# An antibody Fv against a cyanobacterial ferredoxin

The target is a ferredoxin from Phormidium ambiguum IAM M-71. The site spans its N-terminus, several strands and their adjoining loops, and residues toward the C-terminus.

Target sequence: MSTKTVLVCQSKACRKLGAAKVLAVFLAHSVPEVTVIGSTCLGQCGNGPMVLIEPEHIWYDRVNPDEVPAVIERHLKNDKPVLTMLYAKFHPKLK

Starting antibody: VH: QVQLQQSGPELVKPGVSVKISCKASGYTFTGQSMYWVKQRPGQGLEWIGWIRPFDGDTKYNEKFKGKATLTADTSSSTASMQLSSLTSEDSAVYFCARMGQLALAYWGQGTSVTVSS VL: DIVLTQSPASLAVSLGQRATISCRASESVYKYGLDLLNWYQQKPGQPPKLLIYRASNLESGIPARFSGSGSRTDFTLTINPVEADDVATYYCQQTASTPLTFGSGTKLEIK

Structure prediction before any mutation:
């Protein structure tokens, strides 16, 4: 059973900003108990590529494919969100 | 194995407060949000709120704002809910639960709260 | 708030027959490309037990005679064939919108 779900926005706006490659990097690096899903619009695509990690409700904005390994190693494997990547609009307490 | 162990039953008088605990084991406590659910006898289930132990952030069902206060103690891997100004409407079984697959996959055994005069 | 209306409220089914439980949402529970509707079984004195997540996915350890279908606003839990162990109350639940909400429940009995 997966304990985390990674939603990678695949809307047109996010794909123009590289979201397809972001999704591909997540899918290429499987993590036990983590499900990765290419999602429809997350409602924030002007700030894409957007990544939402549930059930913690952690949002990352402007995700570059080169940043995905940090999310995998720190957040998904070690339960430590990558604070420098957080979407500030939804995480004002952490920034 | 994921386990959520809740504190024992409470018999209390109206107007006081009670604190229900939920001790988590078998996973990294700070890596998952904890959900709270109320069930009155013979009635359905109501979501109270969640707490994210990583930073203490919370979300409440508006119905329970002012009634329930959610906290988490990362050193003991324990989530707690305080219910204030108790009335007979607060007599229920209260569950803590954790998600998996965007569903409430893991549940505590429940804590019965009985408010009687 | 998304209201989940279950029908029927109670259901009596013979052993070996099919049971069908409906859940209708007042608004679509489709979000992020997913139908965020879950099904739980609850027996007296026990917490709810997850059966089906995201409309149609069978939870690990749940027998294949349980299945879920539907999308958007209309969902169905099917138990086929019904066994004695299935006597319980069944709830649908949505996670598309806060507040999270549950259906009112369907009590299944063996006739």
């Amino acid at each position: 059973m997966s304990t985390k779900t990674v939603l990678v926005c695949q809307s047109k706006a996010c794909r123009k900003l590289g979201a397809a490659k972001v999704l591909a990097v997540f899918l290429a690096h499987s993590v036990p108990e983590v499900t990765v899903i290419g999602s429809t619009c997350l409602g924030q695509c002007g700030n894409g590529p957007m990544v939402l990690i549930e059930p913690e409700h952690i949002w990352y904005d402007r995700v570059n494919p080169d940043e995905v390994p940090a999310v995998i190693e720190r957040h998904l494997k070690n339960d430590k969100p990558v604070l420098t990547m957080l979407y500030a609009k939804f995480h004002p307490k952490l920034k | 194995q994921v386990q959520l162990q809740q504190s024992g039953p409470e018999l209390v008088k109206p107007g006081v407060s009670v604190k229900i605990s939920c001790k988590a084991s078998g996973y990294t406590f700070t890596g998952q949000s904890m959900y709270w659910v109320k069930q009155r006898p013979g009635q359905g289930l109501e979501w109270i709120g969640w707490i994210r132990p990583f930073d203490g952030d919370t979300k409440y069902n508006e119905k329970f704002k002012g009634k329930a206060t959610l906290t988490a103690d990362t050193s003991s891997s324990t989530a707690s809910m305080q219910l204030s100004s108790l009335t007979s409407e607060d007599s229920a079984v209260y569950f803590c639960a954790r998600m998996g697959q965007l569903a409430l996959a893991y549940w505590g055994q429940g804590t019965s709260v009985t408010v009687s005069s | 708030d998304i209201v989940l209306t279950q029908s029927p409220a109670s259901l009596a089914v013979s052993l070996g027959q099919r049971a069908t439980i409906s859940c209708r949402a007042s608004e679509s529970v489709y979000k992020y490309g997913l139908d965020l509707l879950n099904w739980y079984q609850q027996k007296p004195g026990q917490p709810p037990k997850l059966l089906i997540y995201r409309a149609s996915n069978l939870e690990s350890g749940i027998p294949a005679r349980f299945s879920g279908s539907g999308s958007r606003t209309d969902f169905t839990l099917t138990i086929n064939p019904v066994e004695a162990d299935d006597v319980a109350t069944y709830y649908c639940q949505q996670t598309a919108s806060t507040p999270l909400t549950f259906g009112s429940g369907t009590k299944l009995e063996i006739k």

All structures and binding effects here are computed rather than measured, so they may be mistaken. Numbering runs sequentially along each chain, and antibody residues are marked VH or VL. Each step mutates the baseline, the best design so far.

## CDR-L1 and the VH loops

What happens with leucine in place of VL Tyr32 and histidine in place of VL Gly33, both in CDR-L1? Computed binding goes down sharply. In the baseline, the tyrosine rests against target Leu7, Leu42 and Leu52, and both positions hydrogen-bond to target Thr40 through their backbones. The variant has no reliable pose, so damage to this fit is only an inference.

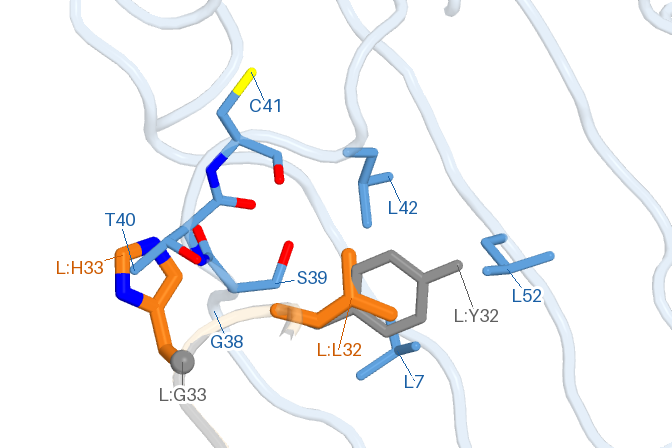
Leucine in place of VL Tyr32 and histidine in place of VL Gly33, overlaid on the baseline pose, with old side chains gray, new ones orange, and target residues including Leu7, Thr40 and Leu42 blue. Only one of the repeated predictions is pictured each time, with dashes for its possible hydrogen bonds; some don't hold up in repeat predictions, and the text doesn't count them.

How about tyrosine in place of VH Phe54, in CDR-H2, and isoleucine in place of VL Gly33? The predicted effect is strongly negative, leaving no dependable pose. The phenylalanine lies against target Pro81, Leu83 and Leu94, a nonpolar patch that may not welcome a hydroxyl, while branched isoleucine could strain CDR-L1.

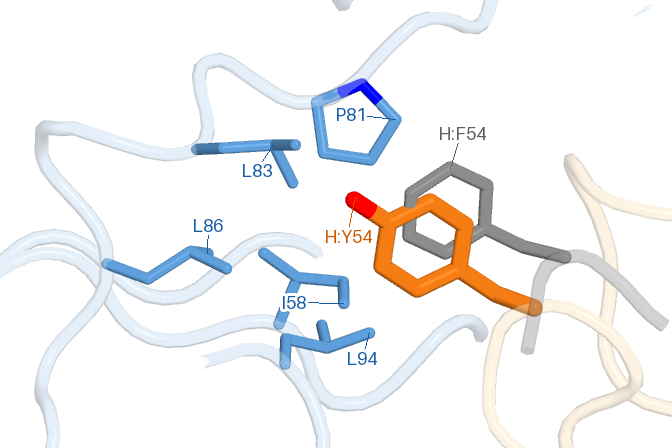
Tyrosine in place of VH Phe54, with target Pro81, Leu83 and Leu94.

What comes of phenylalanine in place of VH Gly31 and histidine in place of VH Gln32, in CDR-H1, plus phenylalanine in place of VL Tyr32? The variant underperforms badly in silico. The glycine's backbone hydrogen-bonds to target Lys4, and the glutamine to the backbone of target Thr3. With the new contacts uncertain, no single ring can be blamed.

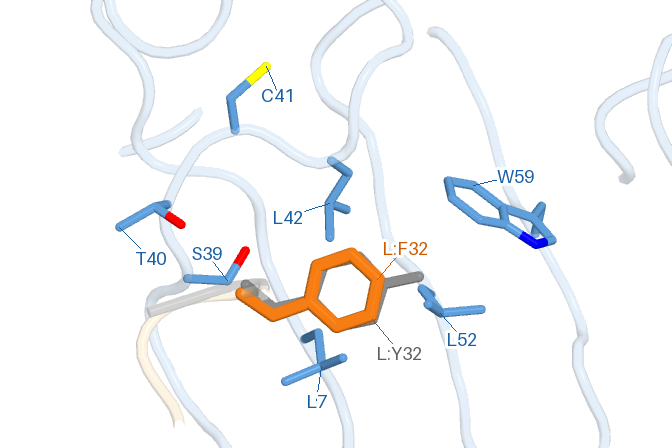
Phenylalanine in place of VL Tyr32, with target Leu7, Leu42 and Leu52.

And serine in place of VH Gly31, lysine in place of VH Arg52 and tryptophan in place of VL Leu34? This is expected to be a much weaker binder, with no settled pose. Lysine may fail to reproduce the arginine's hydrogen bonds to the backbone of target Glu56 and His57, and tryptophan may crowd the leucine's partner, target Ile37.

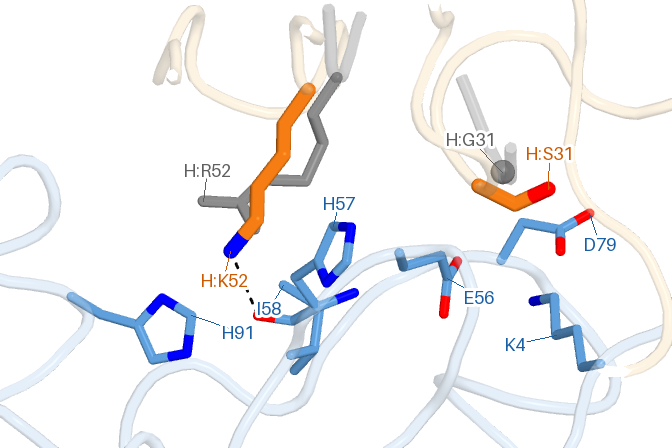
Lysine in place of VH Arg52 and serine in place of VH Gly31, with target Lys4, Glu56 and His57.

What does phenylalanine in place of VL Tyr32 do alongside arginine in place of VL Gly33? The pair is predicted to be highly deleterious. The aromatic ring survives, yet no convincing pose emerges. Perhaps the loop needs glycine's flexibility beside target Thr40, though the lost hydroxyl could also matter.

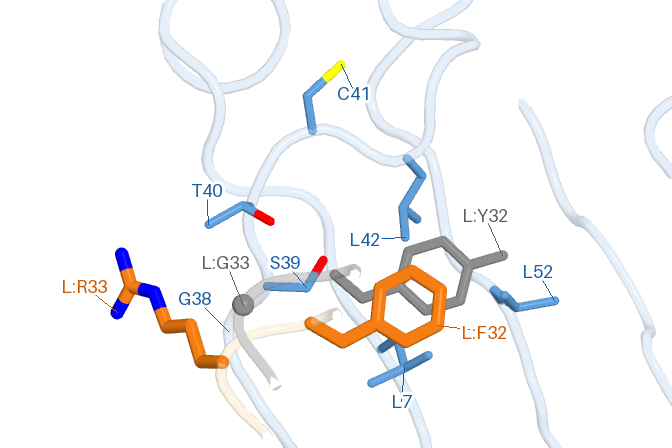
Phenylalanine in place of VL Tyr32 and arginine in place of VL Gly33, with target Thr40 and Leu42.

What if arginine in place of VL Gly33 comes with glycine in place of VH Arg52 and, in CDR-H3, phenylalanine in place of VH Leu102? Computed binding goes down, though less steeply, and the pose is uncertain. Glycine removes a side chain that touches target Ile58, while phenylalanine may fit poorly where leucine meets target Thr5 and Glu54.

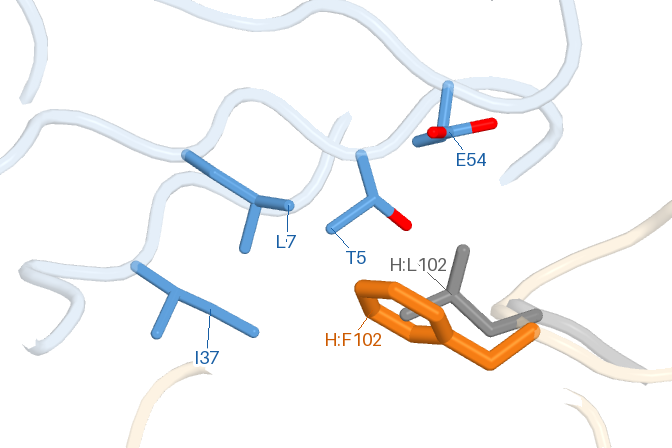
Phenylalanine in place of VH Leu102, overlaid on the baseline pose, with target Thr5 and Glu54.

How does the design fare with lysine in place of both VH Gly31 and VH Arg52, and asparagine in place of VH Arg98? It underperforms by a wide margin in silico and cannot be placed reliably. Keeping the charge at VH position 52 may not preserve its hydrogen bonds, and asparagine may fall short of target Thr3, which VH Arg98 touches.

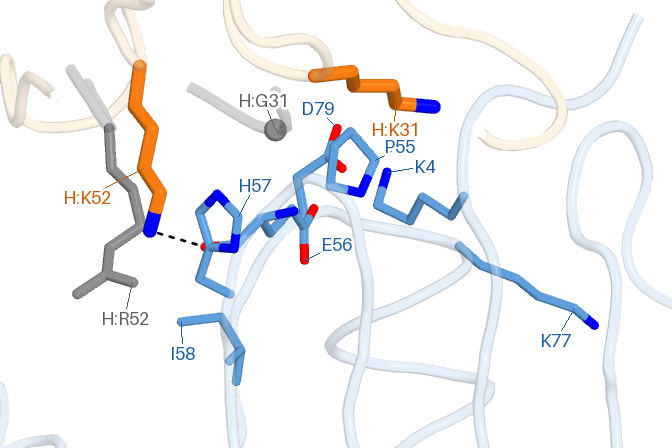
Lysine in place of VH Arg52 and VH Gly31, with target Lys4, Glu56 and His57.

## CDR-H1, CDR-H3 and their neighbours

What follows from leucine in place of VH Gln32, serine in place of VH Gly100 and asparagine in place of VH Gln101? The predicted effect is positive, and this becomes the baseline. Leucine gives up a hydrogen bond but stays against target Thr3 and Pro55. Serine hydrogen-bonds to the backbone of target Ser2, which glycine only grazes. Asparagine trades glutamine's bond to target Thr35 for hydrogen bonds to that same Ser2, including a backbone pairing. A better grip on the target's N-terminus plausibly helps, though no mutation is tested alone.

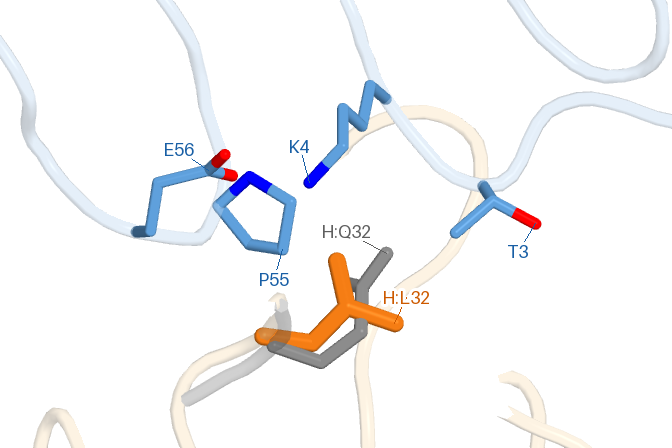
Leucine in place of VH Gln32, with target Thr3, Lys4 and Pro55.

What about asparagine in place of VH Trp50, glutamine in place of VH Met99 and leucine in place of VL Lys31? Computed binding goes far down, with no trustworthy pose. The tryptophan both touches and hydrogen-bonds to target His57, and the methionine meets target Pro55, so polar amides probably sacrifice useful packing. The lysine has no lasting target contact.

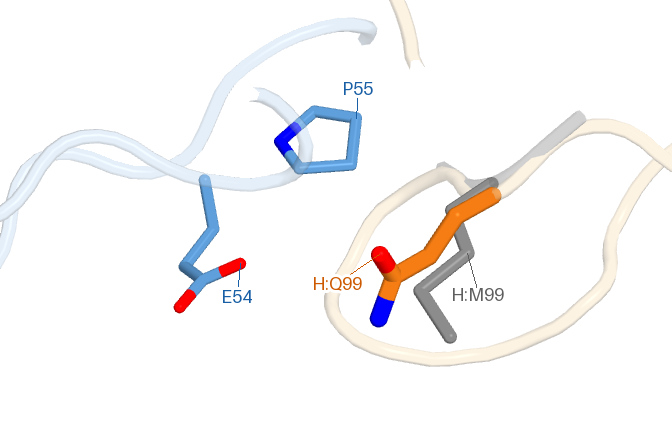
Glutamine in place of VH Met99, with target Glu54 and Pro55.

How do valine in place of VH Thr28 and leucine in place of VH Gly31 fare? They outperform the baseline in silico and are both kept. Valine still touches target Asp79, without threonine's hydrogen bond. Leucine exchanges glycine's backbone bond to target Lys4 for packing against target Glu56, Asp79 and Pro81.

Nearby, VH Leu32 gains contact with target Lys4 and VH Ser33 bonds to target His57, while VH Arg52 and VH Phe54 stop packing against target Glu56 and Leu83, respectively. The added surface contact seems to outweigh these losses.

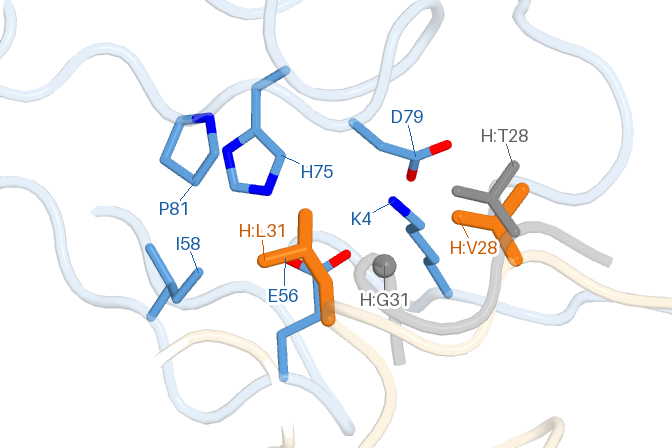
Leucine in place of VH Gly31 and valine in place of VH Thr28, with target Glu56, Asp79 and Pro81.

What results from lysine in place of VH Arg98 and phenylalanine in place of VH Ser100? The variant is expected to be a far weaker binder, and its pose is unresolved. The arginine now only brushes target Thr3, so losing serine's bond to target Ser2 seems the likelier cause.

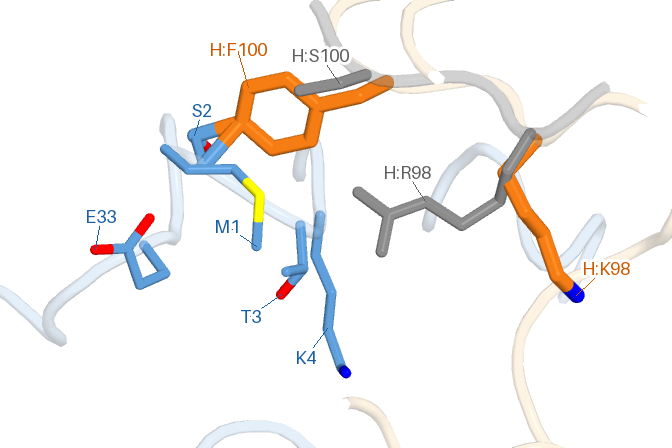
Phenylalanine in place of VH Ser100 and lysine in place of VH Arg98, with target Ser2 and Thr3.

And asparagine in place of VH Asp55, with arginine in place of VH Ser100? The predicted effect is large and negative. Asparagine keeps the contact with target Leu94, but arginine touches target Ser2 without serine's hydrogen bond. VH Asn101 also loses its backbone pairing there, and VH Leu102 leaves target Thr5, suggesting that the long side chain displaces CDR-H3.

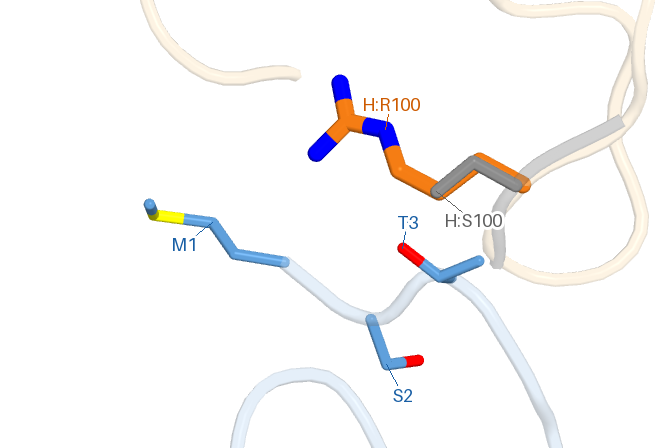
Arginine in place of VH Ser100, with target Met1, Ser2 and Thr3.

## Around target His57 and the rim

What happens with leucine in place of VH Tyr35, serine in place of VH Arg52 and isoleucine in place of VL Glu59, in CDR-L2? Together they are predicted to be severely deleterious, with no clear pose. The tyrosine and arginine both hydrogen-bond to target His57, so their removal probably matters more than that of the glutamate, which only skims target Met1.

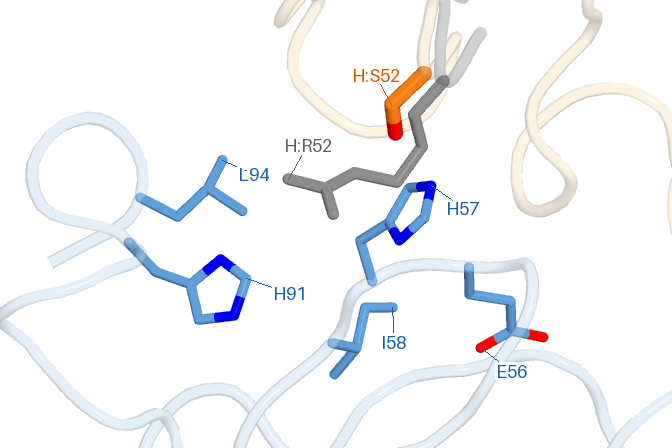
Serine in place of VH Arg52, with target Glu56, His57 and Ile58.

How about asparagine in place of VH Asp57 and aspartate in place of VL Gly33? Computed binding goes down steeply. VH position 57 remains at the fringe of target Lys93, and the new aspartate keeps the backbone bond to target Thr40 while adding packing. However, VL Tyr32 loses its backbone pairing with that threonine, and VH Arg52 its bond to target Glu56, which may explain the drop.

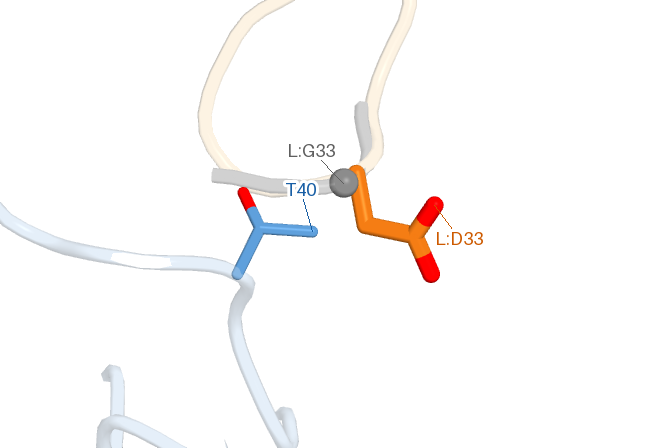
Aspartate in place of VL Gly33, with target Thr40.

What do alanine in place of VH Ser33 and glutamate in place of VH Asp57 do? They are predicted to be beneficial and join the baseline. Alanine retains the backbone pairing with target Pro55 but loses serine's side-chain bonds to target Pro55 and His57. Glutamate finds no steady partner. The contacts do not explain this gain.

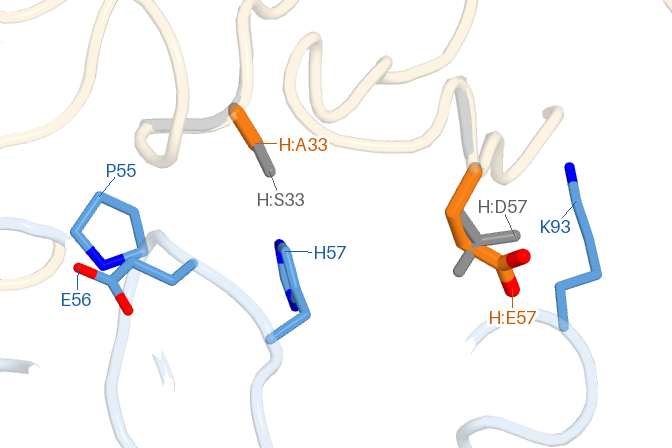
Alanine in place of VH Ser33 and glutamate in place of VH Asp57, with target Pro55, His57 and Lys93.

## Along the target's N-terminus

What comes of phenylalanine in place of VH Leu32 and tyrosine in place of VL Leu34? The pair underperforms heavily in silico, without a credible pose. The VH leucine nestles among target Thr3, Lys4 and Pro55, and the VL leucine meets target Ile37. Either space may be too tight for a ring.

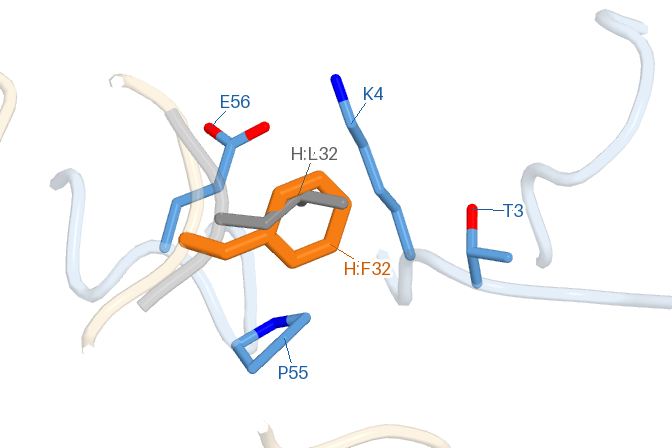
Phenylalanine in place of VH Leu32, with target Thr3, Lys4 and Pro55.

What about phenylalanine in place of VH Ser100 with threonine in place of VH Asn101? A much weaker binder is expected. Both baseline residues hydrogen-bond to the backbone of target Ser2. Bulk and branching could disrupt that arrangement, though the new contacts are unknown.

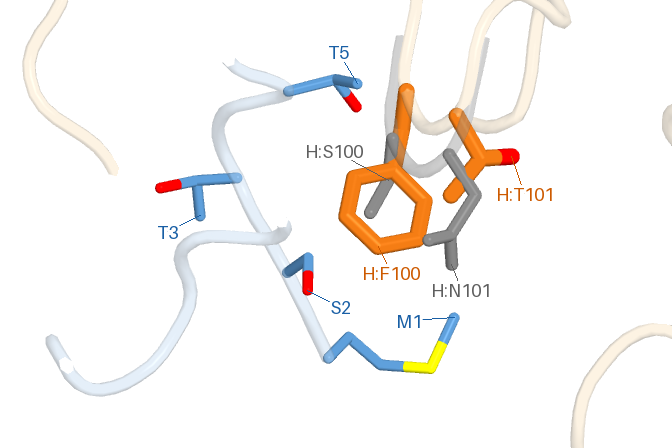
Phenylalanine in place of VH Ser100 and threonine in place of VH Asn101, with target Ser2 and Thr3.

How do arginine in place of VH Leu32 and glutamate in place of VH Ser100 fare? The predicted effect is strongly negative, and no firm pose results. Long, charged side chains may be costly to bury where leucine meets target Pro55 and serine meets target Ser2.

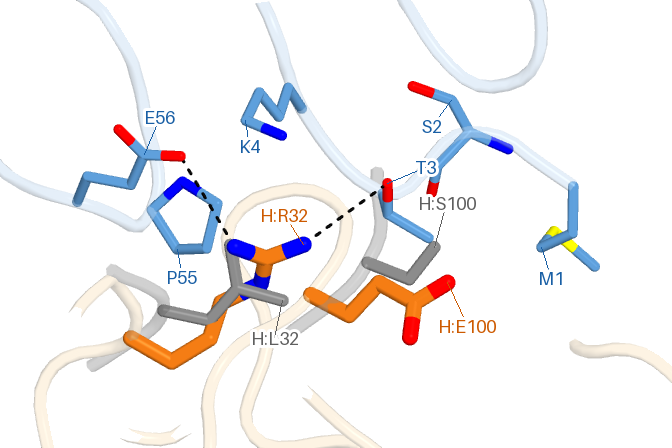
Arginine in place of VH Leu32 and glutamate in place of VH Ser100, with target Ser2, Lys4 and Pro55.

## The whole interface

The best design carries VH Val28, Leu31, Leu32, Ala33, Glu57, Ser100 and Asn101, with VL unchanged. Its interface is confidently modelled, and it is expected to be a far stronger binder than the starting antibody.

Its sequence: VH: QVQLQQSGPELVKPGVSVKISCKASGYVFTLLAMYWVKQRPGQGLEWIGWIRPFDGETKYNEKFKGKATLTADTSSSTASMQLSSLTSEDSAVYFCARMSNLALAYWGQGTSVTVSS VL: DIVLTQSPASLAVSLGQRATISCRASESVYKYGLDLLNWYQQKPGQPPKLLIYRASNLESGIPARFSGSGSRTDFTLTINPVEADDVATYYCQQTASTPLTFGSGTKLEIK

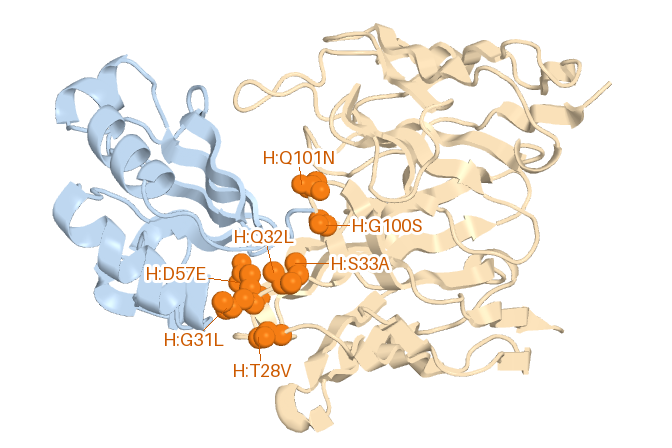
The final complex, with the target pale blue, the antibody pale orange and mutated side chains as orange spheres.

What, then, does this ferredoxin want from a binder? The predictions favor an aliphatic CDR-H1, with valine at VH 28, leucines at VH 31 and 32, and alanine at VH 33, together covering target Thr3, Pro55, Asp79 and Pro81. They favor compact polar residues at VH 100 and 101 to hydrogen-bond with target Ser2. They also favor keeping VH Tyr35, Trp50 and Arg52 around target His57, and VL Tyr32 on the target's leucine patch with VL Gly33 beside it.

The same predictions argue against large side chains at VH 100, rings or charge at VH 32, and replacing VH Arg52 or VL Gly33. Because every step combines mutations, each of these preferences remains an inference.